Designing an antibody against an ABM domain protein

The target is a eukaryotic ABM domain-containing protein, and the binder is an antibody Fv.

Target sequence: MGTGVFVTVTVPADKVEEFLKVMEADVKGSRAEKGCQRFDLLDLGDNKFSFYEVYEDADAMAHHKTLPHYKGWADFKAANMDTVGASQTVVKFATAGPFP

Starting antibody: VH: QVQLVQSGGEVKKPGASVKVSCKASGYTFDKSFISWVRQAPGQGLEWMGWIHRLKGYTNYEQKFQGRVTMTTDTSTGTAYMELRSLTSDDTAVYYCARQEILRSLSGSLYGMGVWGQGTTVTVSS VL: DIQLTQSPDSLAVSLGERATINCKSSQSLYDAEYDANLLAWYQQKPGQPPKLLIYWASTRESGVPDRFSGSGSGTDFTLTISSLQAEDVAVYYCQQNYLVPLTFGGGTKVDIK

Predicted complex (target, then binder):
């Protein structure tokens, strides 16, 4: 059973360029993980973005959070905690099938 | 009841390597990370890295990168930690520990709930 | 890397009195995906491996006496032993599970006064 998260953040206009670079690395790195089934960055407009992430199981998700591309995102969030960090929402889900 | 049984203590000379084993007993299957933590005499705890027993995922603390290798033998349920190019600063008790994960909708790490008894490695000339 | 600073380094407390140990993290340990502060507390007695007491800052591990409690969030955390018993003489460590490398505090030695 796949397990996933849908994350939404709002990024200050002056931080969007940096955010997109960090997230390009996170998307590319995540898609290369054996246990990552989906990782998409979604532009919702007005500097609001979502990450649609699906992993094969909970252990694969825990592993993802140990990798340099995840750390890059975590560090960006920590440096922008009062804005990006404070805006973060997370919906957790399991895939209902068929998937993919 | 889950237990982690480690190999016996070792005395090594500087420049040598040591390989410590950690065998799980009292259960048949475990999707878990095994952390390796060391403690020098009179000192605190230092995380060295971990390995996923089934999937083989590894992560090593930067200080040990290039000197440490963690492996598993899934047929015996044994994890191994090898530390190379030993110096006297590597004299310590080496522990293996099972990293606990709540496997509900998503996996959350919460702590090291099962520990081996420790393996004393002494590095002296 | 996330640094954890414990205080005090040692304390002596009379039997039956409260012991309070602090742990300060160099960055927030709150993980929105888990909705939890990813900090654990361990007890270690001489010659023994550490024993997990508290996880997610405030949840007691199974079998841990009610006198042990954890509190705090973000960067500041506290372990409290509400009524110190003789068997509680040990070194206590905090440890974060937020980012690898996993890191421990320096330890707090608790003795009976």
């Amino acid at each position: 059973m796949g397990t996933g998260v849908f994350v939404t953040v709002t990024v200050p206009a002056d931080k969007v360029e940096e955010f997109l670079k960090v997230m390009e690395a996170d998307v590319k790195g995540s898609r290369a993980e054996k246990g990552c089934q989906r990782f998409d960055l979604l532009d919702l407009g007005d500097n609001k973005f979502s990450f649609y992430e699906v992993y094969e199981d909970a252990d694969a998700m825990a592993h993802h959070k140990t990798l340099p591309h995840y750390k890059g995102w975590a560090d960006f969030k920590a440096a922008n905690m009062d804005t990006v960090g404070a805006s973060q929402t997370v919906v957790k889900f399991a895939t209902a099938g068929p998937f993919p | 009841q889950v237990q982690l049984v480690q190999s016996g203590g070792e005395v090594k000379k500087p420049g040598a390597s040591v390989k410590v084993s950690c065998k799980a007993s009292g259960y048949t299957f475990d999707k878990s990370f095994i952390s390796w933590v060391r403690q020098a005499p009179g000192q605190g705890l230092e995380w060295m890295g971990w390995i996923h027993r089934l999937k083989g995922y590894t992560n090593y603390e930067q200080k040990f990168q290039g000197r440490v290798t963690m492996t598993t033998d899934t047929s015996t349920g044994t994890a191994y930690m090898e530390l190379r190019s030993l110096t006297s600063d590597d004299t310590a008790v080496y522990y293996c520990a099972r990293q606990e994960i709540l496997r509900s909708l998503s996996g959350s790490l919460y702590g090291m709930g099962v520990w081996g008894q420790g393996t004393t490695v002494t590095v002296s000339s | 890397d996330i640094q954890l600073t414990q205080s005090p380094d040692s304390l002596a407390v009379s039997l039956g009195e409260r012991a309070t140990i602090n742990c300060k993290s160099s960055q927030s340990l709150y993980d929105a995906e888990y909705d939890a502060n990813l900090l654990a507390w361990y007890q270690q007695k001489p010659g023994q491996p550490p024993k997990l007491l508290i996880y997610w800052a405030s949840t007691r591990e199974s079998g841990v006496p009610d006198r042990f409690s954890g509190s705090g969030s973000g960067t500041d955390f506290t372990l409290t032993i509400s009524s110190l018993q003789a068997e509680d003489v040990a070194v206590y460590y905090c440890q974060q599970n937020y980012l690898v490398p996993l890191t421990f505090g320096g330890g707090t030695k608790v003795d009976i006064k």

The site combines a helical face, including Asp59, His63, Lys65 and Thr66, with neighboring strands bearing Thr3, Val90 and Lys92. The prefixes H: and L: mark the antibody's heavy and light chains, each numbered sequentially, while target residues have no prefix. Every structure and binding effect here is a computational prediction, not a measurement. Each trial mutates the baseline, the best design so far.

1. What happens with H:p.Asn59Tyr, in CDR-H2? Result: Computed binding goes up sharply, and this becomes the baseline. The asparagine hydrogen-bonds to the backbone of Thr66, whereas the tyrosine rests against that residue. H:Phe33 also gains contact with Ala62. A broad ring probably covers this part of the helical face better than a small amide does.

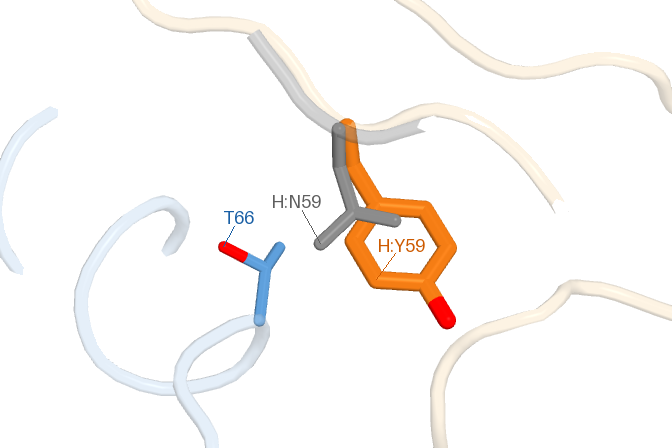
H:p.Asn59Tyr beside Thr66, with the old side chain gray, the new one orange and target residues blue, as in all close-ups. Only one of the repeated predictions is pictured each time, with dashes for its possible hydrogen bonds; the text counts only contacts that most of the models share.

2. How does H:p.Tyr57Thr, in the same loop, fare? Result: It is strongly disfavored by the calculation and is dropped. The tyrosine lies against Ala60 and His63, and with threonine the complex cannot be placed reliably. A short, branched side chain may be unable to span that surface.

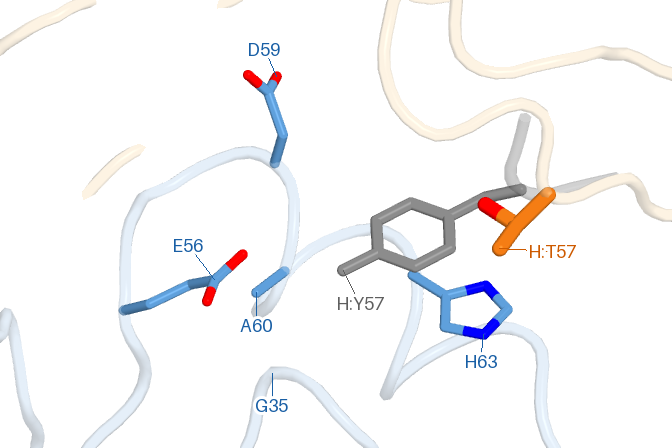
H:p.Tyr57Thr laid onto the earlier design's pose, near Glu56, Asp59, Ala60 and His63.

3. What comes of H:p.Phe33Tyr/H:p.Tyr59Gln, in CDR-H1 and CDR-H2? Result: The pair underperforms in silico, so the baseline stays. H:Tyr33 hydrogen-bonds to His63 but gives up the phenylalanine's contacts with Asp59 and Ala62. H:Gln59 only grazes Thr66 and Leu67, and H:His52 loses its hold on Asp59. New contacts elsewhere apparently do not compensate, though neither mutation can be blamed alone.

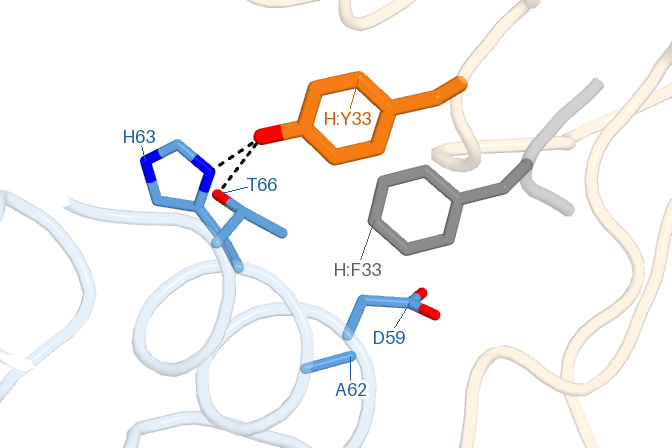
H:p.Phe33Tyr with Asp59, Ala62, His63 and Thr66.

4. Does H:p.Leu105Met, in CDR-H3, make a difference? Result: Computed binding is essentially unchanged, and leucine stays. Either residue lies against Lys92 and Phe93 and hydrogen-bonds to Thr3 through its own backbone. The strand surface seems to accept both of these similarly sized hydrophobic side chains.

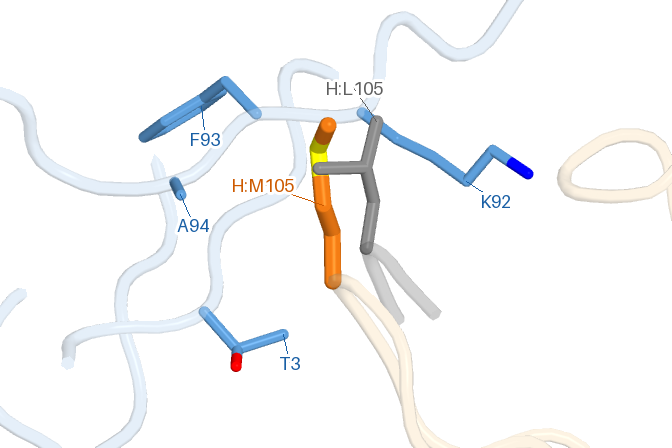
H:p.Leu105Met with Thr3, Lys92, Phe93 and Ala94.

5. What about H:p.Leu54Gly/L:p.Val100Thr, in CDR-H2 and CDR-L3? Result: The calculation favors the pair, and both enter the baseline. H:54 has no lasting target contact before or after. Threonine, shaped like valine but carrying a hydroxyl, keeps the Thr66 contact and adds side-chain and backbone hydrogen bonding to Lys71. H:Tyr59 now bonds to Lys71 too. These bonds may help, but the glycine could also contribute by changing how its loop bends.

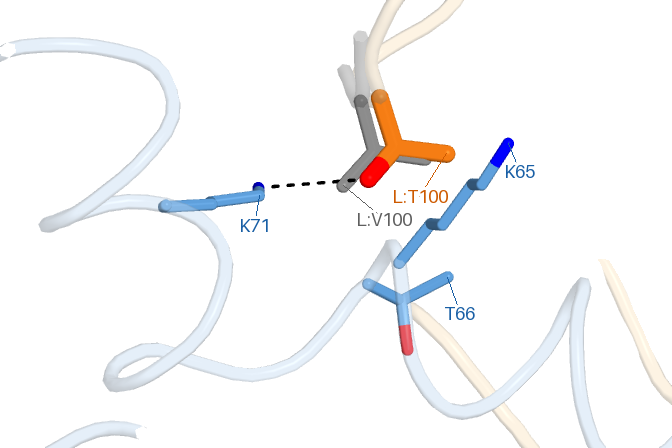
L:p.Val100Thr with Lys65, Thr66 and Lys71.

6. What does H:p.Leu109Tyr do in CDR-H3? Result: It outperforms in silico and is carried forward. The leucine has no consistent target contact, while the tyrosine lies against Asp59 and Ala62 and hydrogen-bonds to Asp59. H:Tyr57 also gains contact with Asp59. The longer reach and hydroxyl plausibly suit this exposed acid, outweighing a lost salt bridge between L:Asp31 and Lys65.

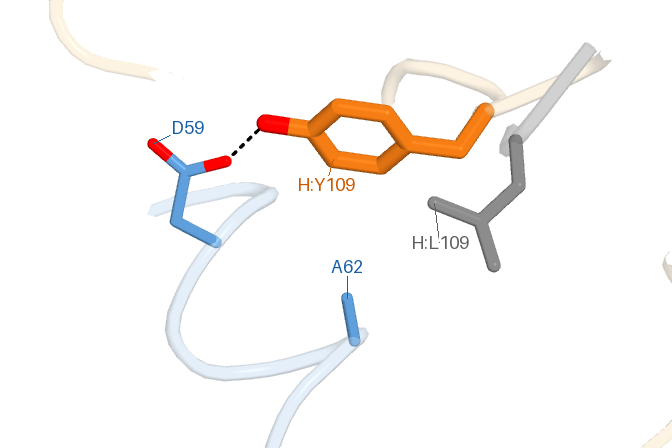
H:p.Leu109Tyr with Asp59 and Ala62.

7. How is H:p.Lys55Asn, in CDR-H2, received? Result: Computed binding falls steeply, and lysine is kept. Its salt bridges to Glu56 and Asp57 give way to a hydrogen bond with His63. H:Phe33 also loses Asp59 and Ala62, suggesting a shifted pose. A long, positive side chain probably anchors the loop at this acidic patch in a way a short, neutral amide cannot.

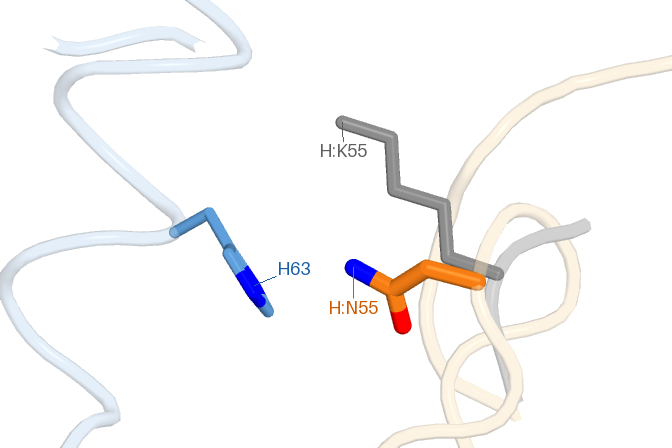
H:p.Lys55Asn near His63, with the old binder laid onto the new pose.

8. What follows from H:p.Gly107Pro, in CDR-H3? Result: The calculation disfavors it, so glycine remains. Proline makes fuller contact with Ala58, which the glycine only brushes, so the contacts do not explain the loss. Its ring may restrict a backbone that needs glycine's freedom.

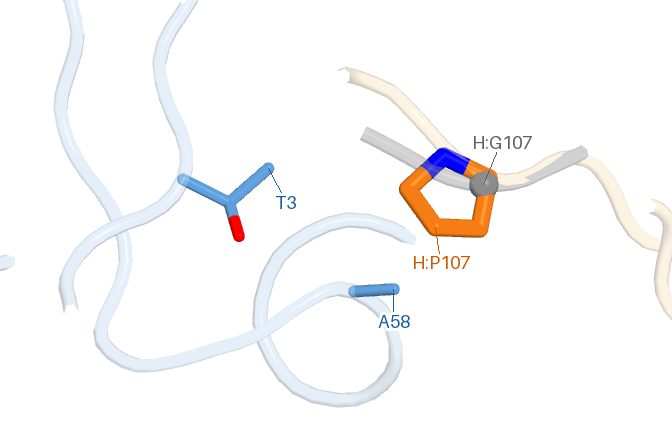
H:p.Gly107Pro with Thr3 and Ala58.

9. Where does L:p.Glu33Asn, in CDR-L1, lead? Result: Computed binding goes down, and the mutation is discarded. Glutamate stretches across Val5, Val90 and Lys92 and forms a salt bridge with Lys65. Asparagine keeps Val90 and makes a backbone hydrogen bond to Lys92, while L:Asp31 takes over the bridge. Reduced packing against the strands may be the cost.

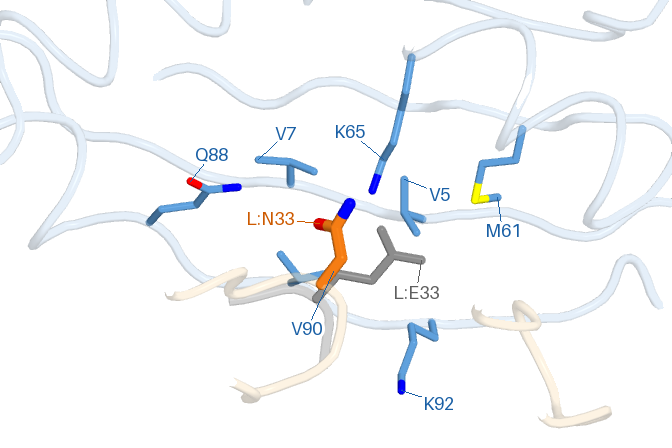
L:p.Glu33Asn with Val5, Lys65, Val90 and Lys92.

10. What is the effect of H:p.His52Ser, in CDR-H2? Result: It underperforms in silico, and histidine is retained. Serine still touches Asp59 but no longer hydrogen-bonds to it, probably because it is too short. New contacts from H:Lys55 and H:Tyr57 to Glu56 do not appear to make up for this.

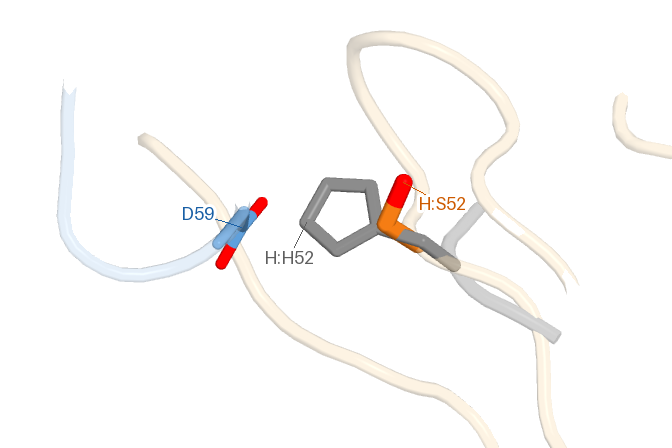
H:p.His52Ser beside Asp59.

11. How does H:p.Tyr57Phe/L:p.Tyr34Leu, in CDR-H2 and CDR-L1, compare? Result: The pair is disfavored by the calculation and set aside. Phenylalanine preserves the contacts with Asp59, Ala60 and His63. Leucine loses the faint contact that L:Tyr34 has with Lys65 and Lys92, and L:Glu33 stops resting against Lys92. The visible losses are on the light chain, but the missing hydroxyl at H:57 could matter too.

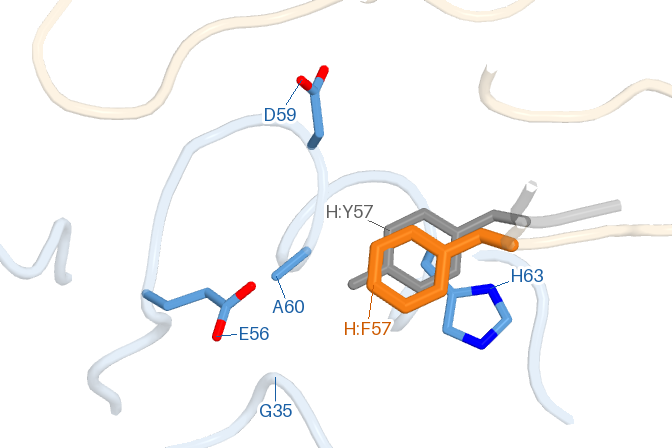
H:p.Tyr57Phe with Glu56, Asp59, Ala60 and His63.

12. What happens with L:p.Thr100Asn, in CDR-L3? Result: Computed binding drops markedly, so threonine stays. Asparagine still meets Thr66, but hydrogen bonding to Lys71 disappears, both here and from H:Tyr59. Those losses accompany the drop without establishing its cause, and the amide may simply fit this spot poorly.

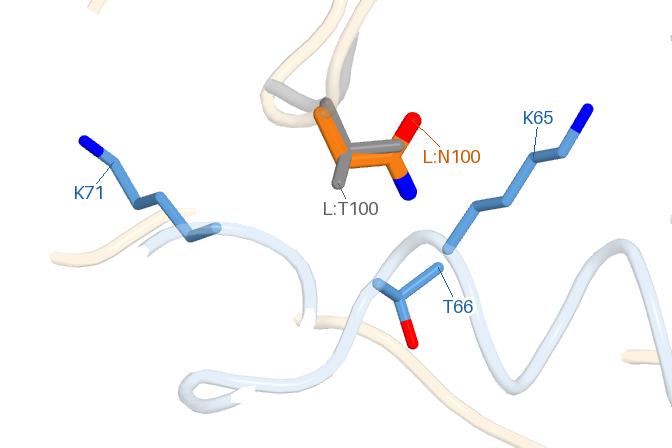
L:p.Thr100Asn with Lys65, Thr66 and Lys71.

13. What does H:p.Ser106Ala/L:p.Glu33Thr bring to CDR-H3 and CDR-L1? Result: The pair ties with the baseline in silico and is not adopted. Alanine keeps the serine's Lys92 contact, reaches Met61 and makes a backbone hydrogen bond to Thr3. Threonine loses Val5 and the Lys65 salt bridge but, unlike asparagine in trial 9, still lies against Lys92 as well as Val90. Either the bridge is dispensable or the alanine offsets its loss.

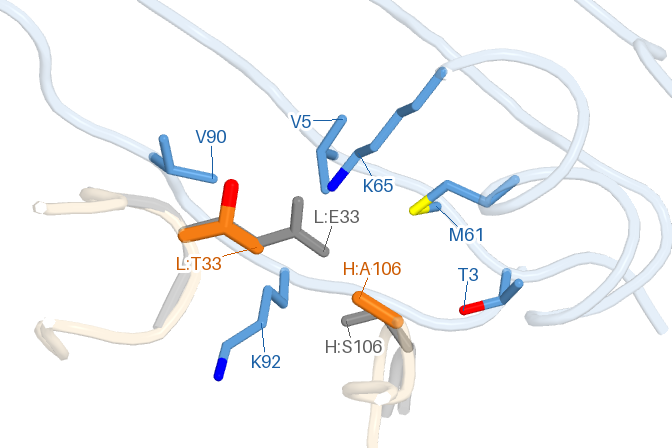
H:p.Ser106Ala/L:p.Glu33Thr with Thr3, Val5, Met61, Lys65, Val90 and Lys92.

14. How does H:p.Phe33Leu, in CDR-H1, turn out? Result: It underperforms by a wide margin in silico and is not kept. Leucine does not maintain the ring's contacts with Asp59 and Ala62, and H:Tyr57 slips off Asp59 and Ala60. Hydrophobicity alone seems insufficient here, so the flat shape and reach of phenylalanine probably matter.

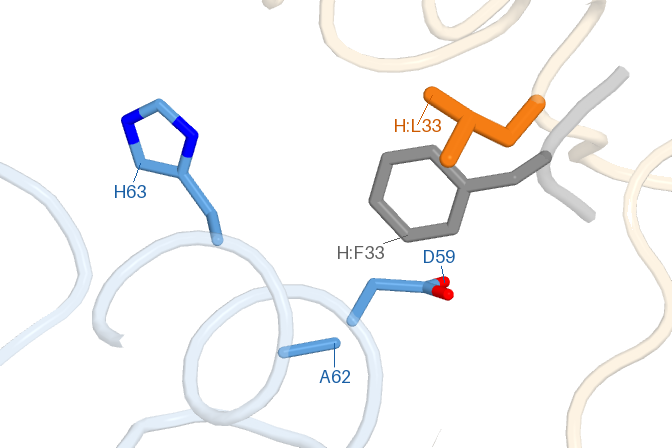
H:p.Phe33Leu with Asp59, Ala62 and His63.

15. And L:p.Thr100His, in CDR-L3? Result: The calculation is about indifferent, and threonine remains. Histidine keeps the Thr66 contact and loses the same Lys71 hydrogen bonds as asparagine does in trial 12. Those bonds therefore seem not to be essential, and the contacts do not explain why the two substitutions fare so differently.

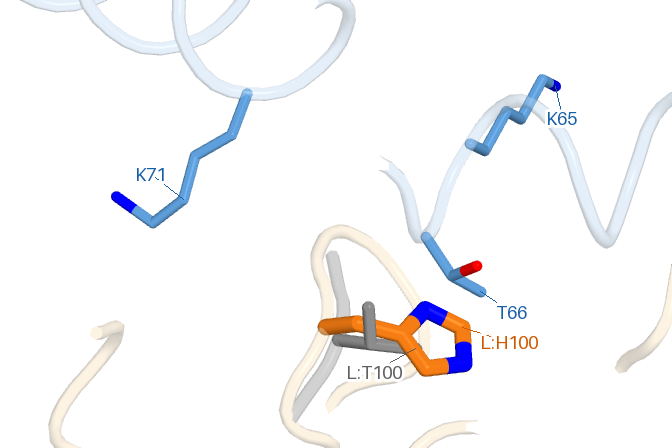
L:p.Thr100His with Lys65, Thr66 and Lys71.

16. Does L:p.Ser28Thr, in CDR-L1, change anything? Result: Computed binding holds level, leaving the baseline as it is. The added methyl group turns a glancing contact with Met81 into a fuller one, apparently too small a gain to matter.

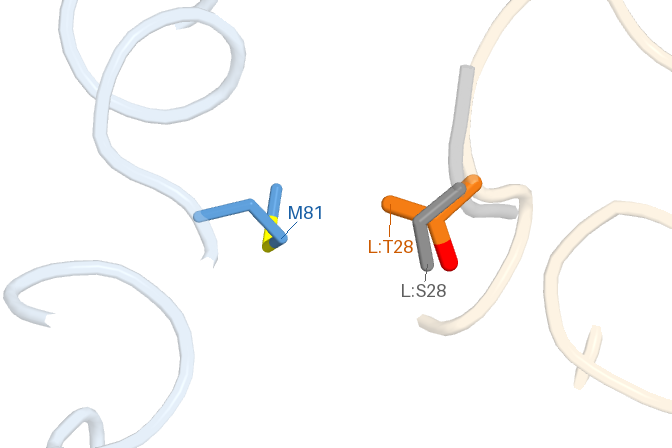
L:p.Ser28Thr beside Met81.

17. What comes of H:p.Ser106Asn/L:p.Tyr34Lys, in CDR-H3 and CDR-L1? Result: The calculation strongly disfavors the pair, and neither is kept. Asparagine retains the Lys92 contact, while the new lysine puts a positive charge close to Lys65. L:Glu33 loses Val5, and H:Tyr59 loses its bond to Lys71. Charge repulsion is a plausible cause, although the mutations are not tested separately.

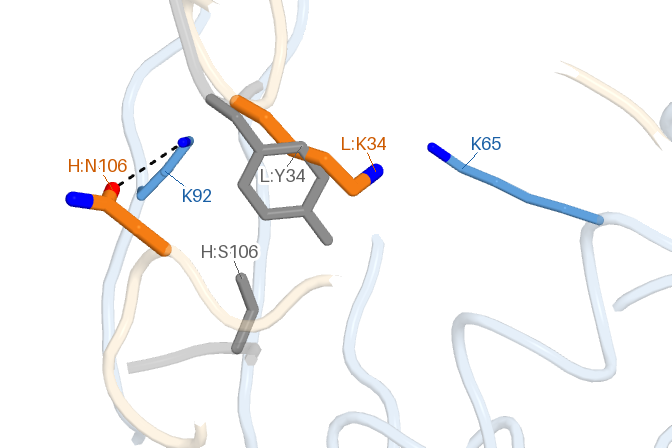
H:p.Ser106Asn/L:p.Tyr34Lys near Lys65 and Lys92, with the old binder laid onto the new pose.

18. How does H:p.Ser104Asp, in CDR-H3, fare? Result: Computed binding stays about the same, and serine is retained. Neither residue engages the target consistently, so the added negative charge seems to find no partner.

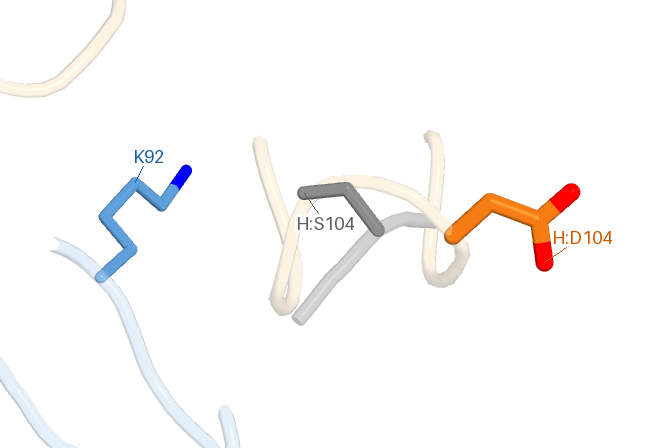
H:p.Ser104Asp with Lys92.

The best design overall comes from trial 6 and carries H:p.Leu54Gly/H:p.Asn59Tyr/H:p.Leu109Tyr/L:p.Val100Thr. It far outperforms the starting antibody in silico, with a confidently predicted interface.

Final antibody: VH: QVQLVQSGGEVKKPGASVKVSCKASGYTFDKSFISWVRQAPGQGLEWMGWIHRGKGYTYYEQKFQGRVTMTTDTSTGTAYMELRSLTSDDTAVYYCARQEILRSLSGSYYGMGVWGQGTTVTVSS VL: DIQLTQSPDSLAVSLGERATINCKSSQSLYDAEYDANLLAWYQQKPGQPPKLLIYWASTRESGVPDRFSGSGSGTDFTLTISSLQAEDVAVYYCQQNYLTPLTFGGGTKVDIK

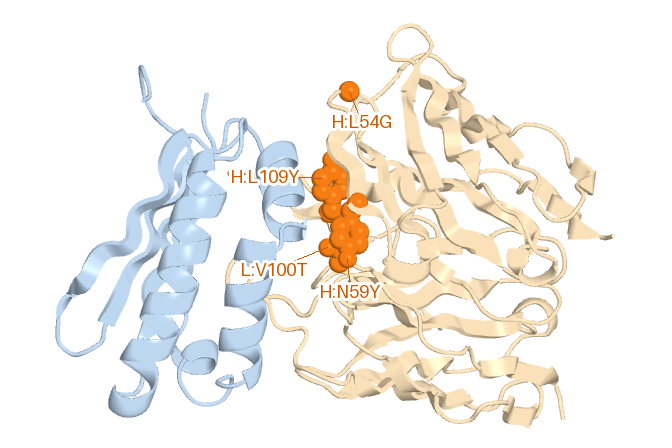
The final complex, with the target pale blue, the binder pale orange and side chains that differ from the start as orange spheres.

What does this target want from a binder? The predictions favor aromatic rings over its helical face: phenylalanine at H:33 against Asp59 and Ala62, tyrosine at H:57 against Ala60 and His63, and tyrosine at H:59 against Thr66. They favor hydrogen-bond donors long enough to reach Asp59, namely H:His52 and H:Tyr109, and a positive lysine at H:55 for Glu56 and Asp57.

Along the strands, the calculations accept leucine or methionine at H:105 and prefer glutamate to asparagine at L:33, where threonine holds level alongside H:Ala106. Beside Thr66 and Lys71, threonine and histidine serve about equally at L:100.

The predictions argue against shrinking the heavy-chain rings, neutralizing H:Lys55, or placing proline at H:107 or asparagine at L:100. On evidence from paired mutations only, they also discourage replacing L:Tyr34, especially with a positive charge near Lys65. An added contact alone does not ensure better computed binding, as H:Pro107 and L:Thr28 show.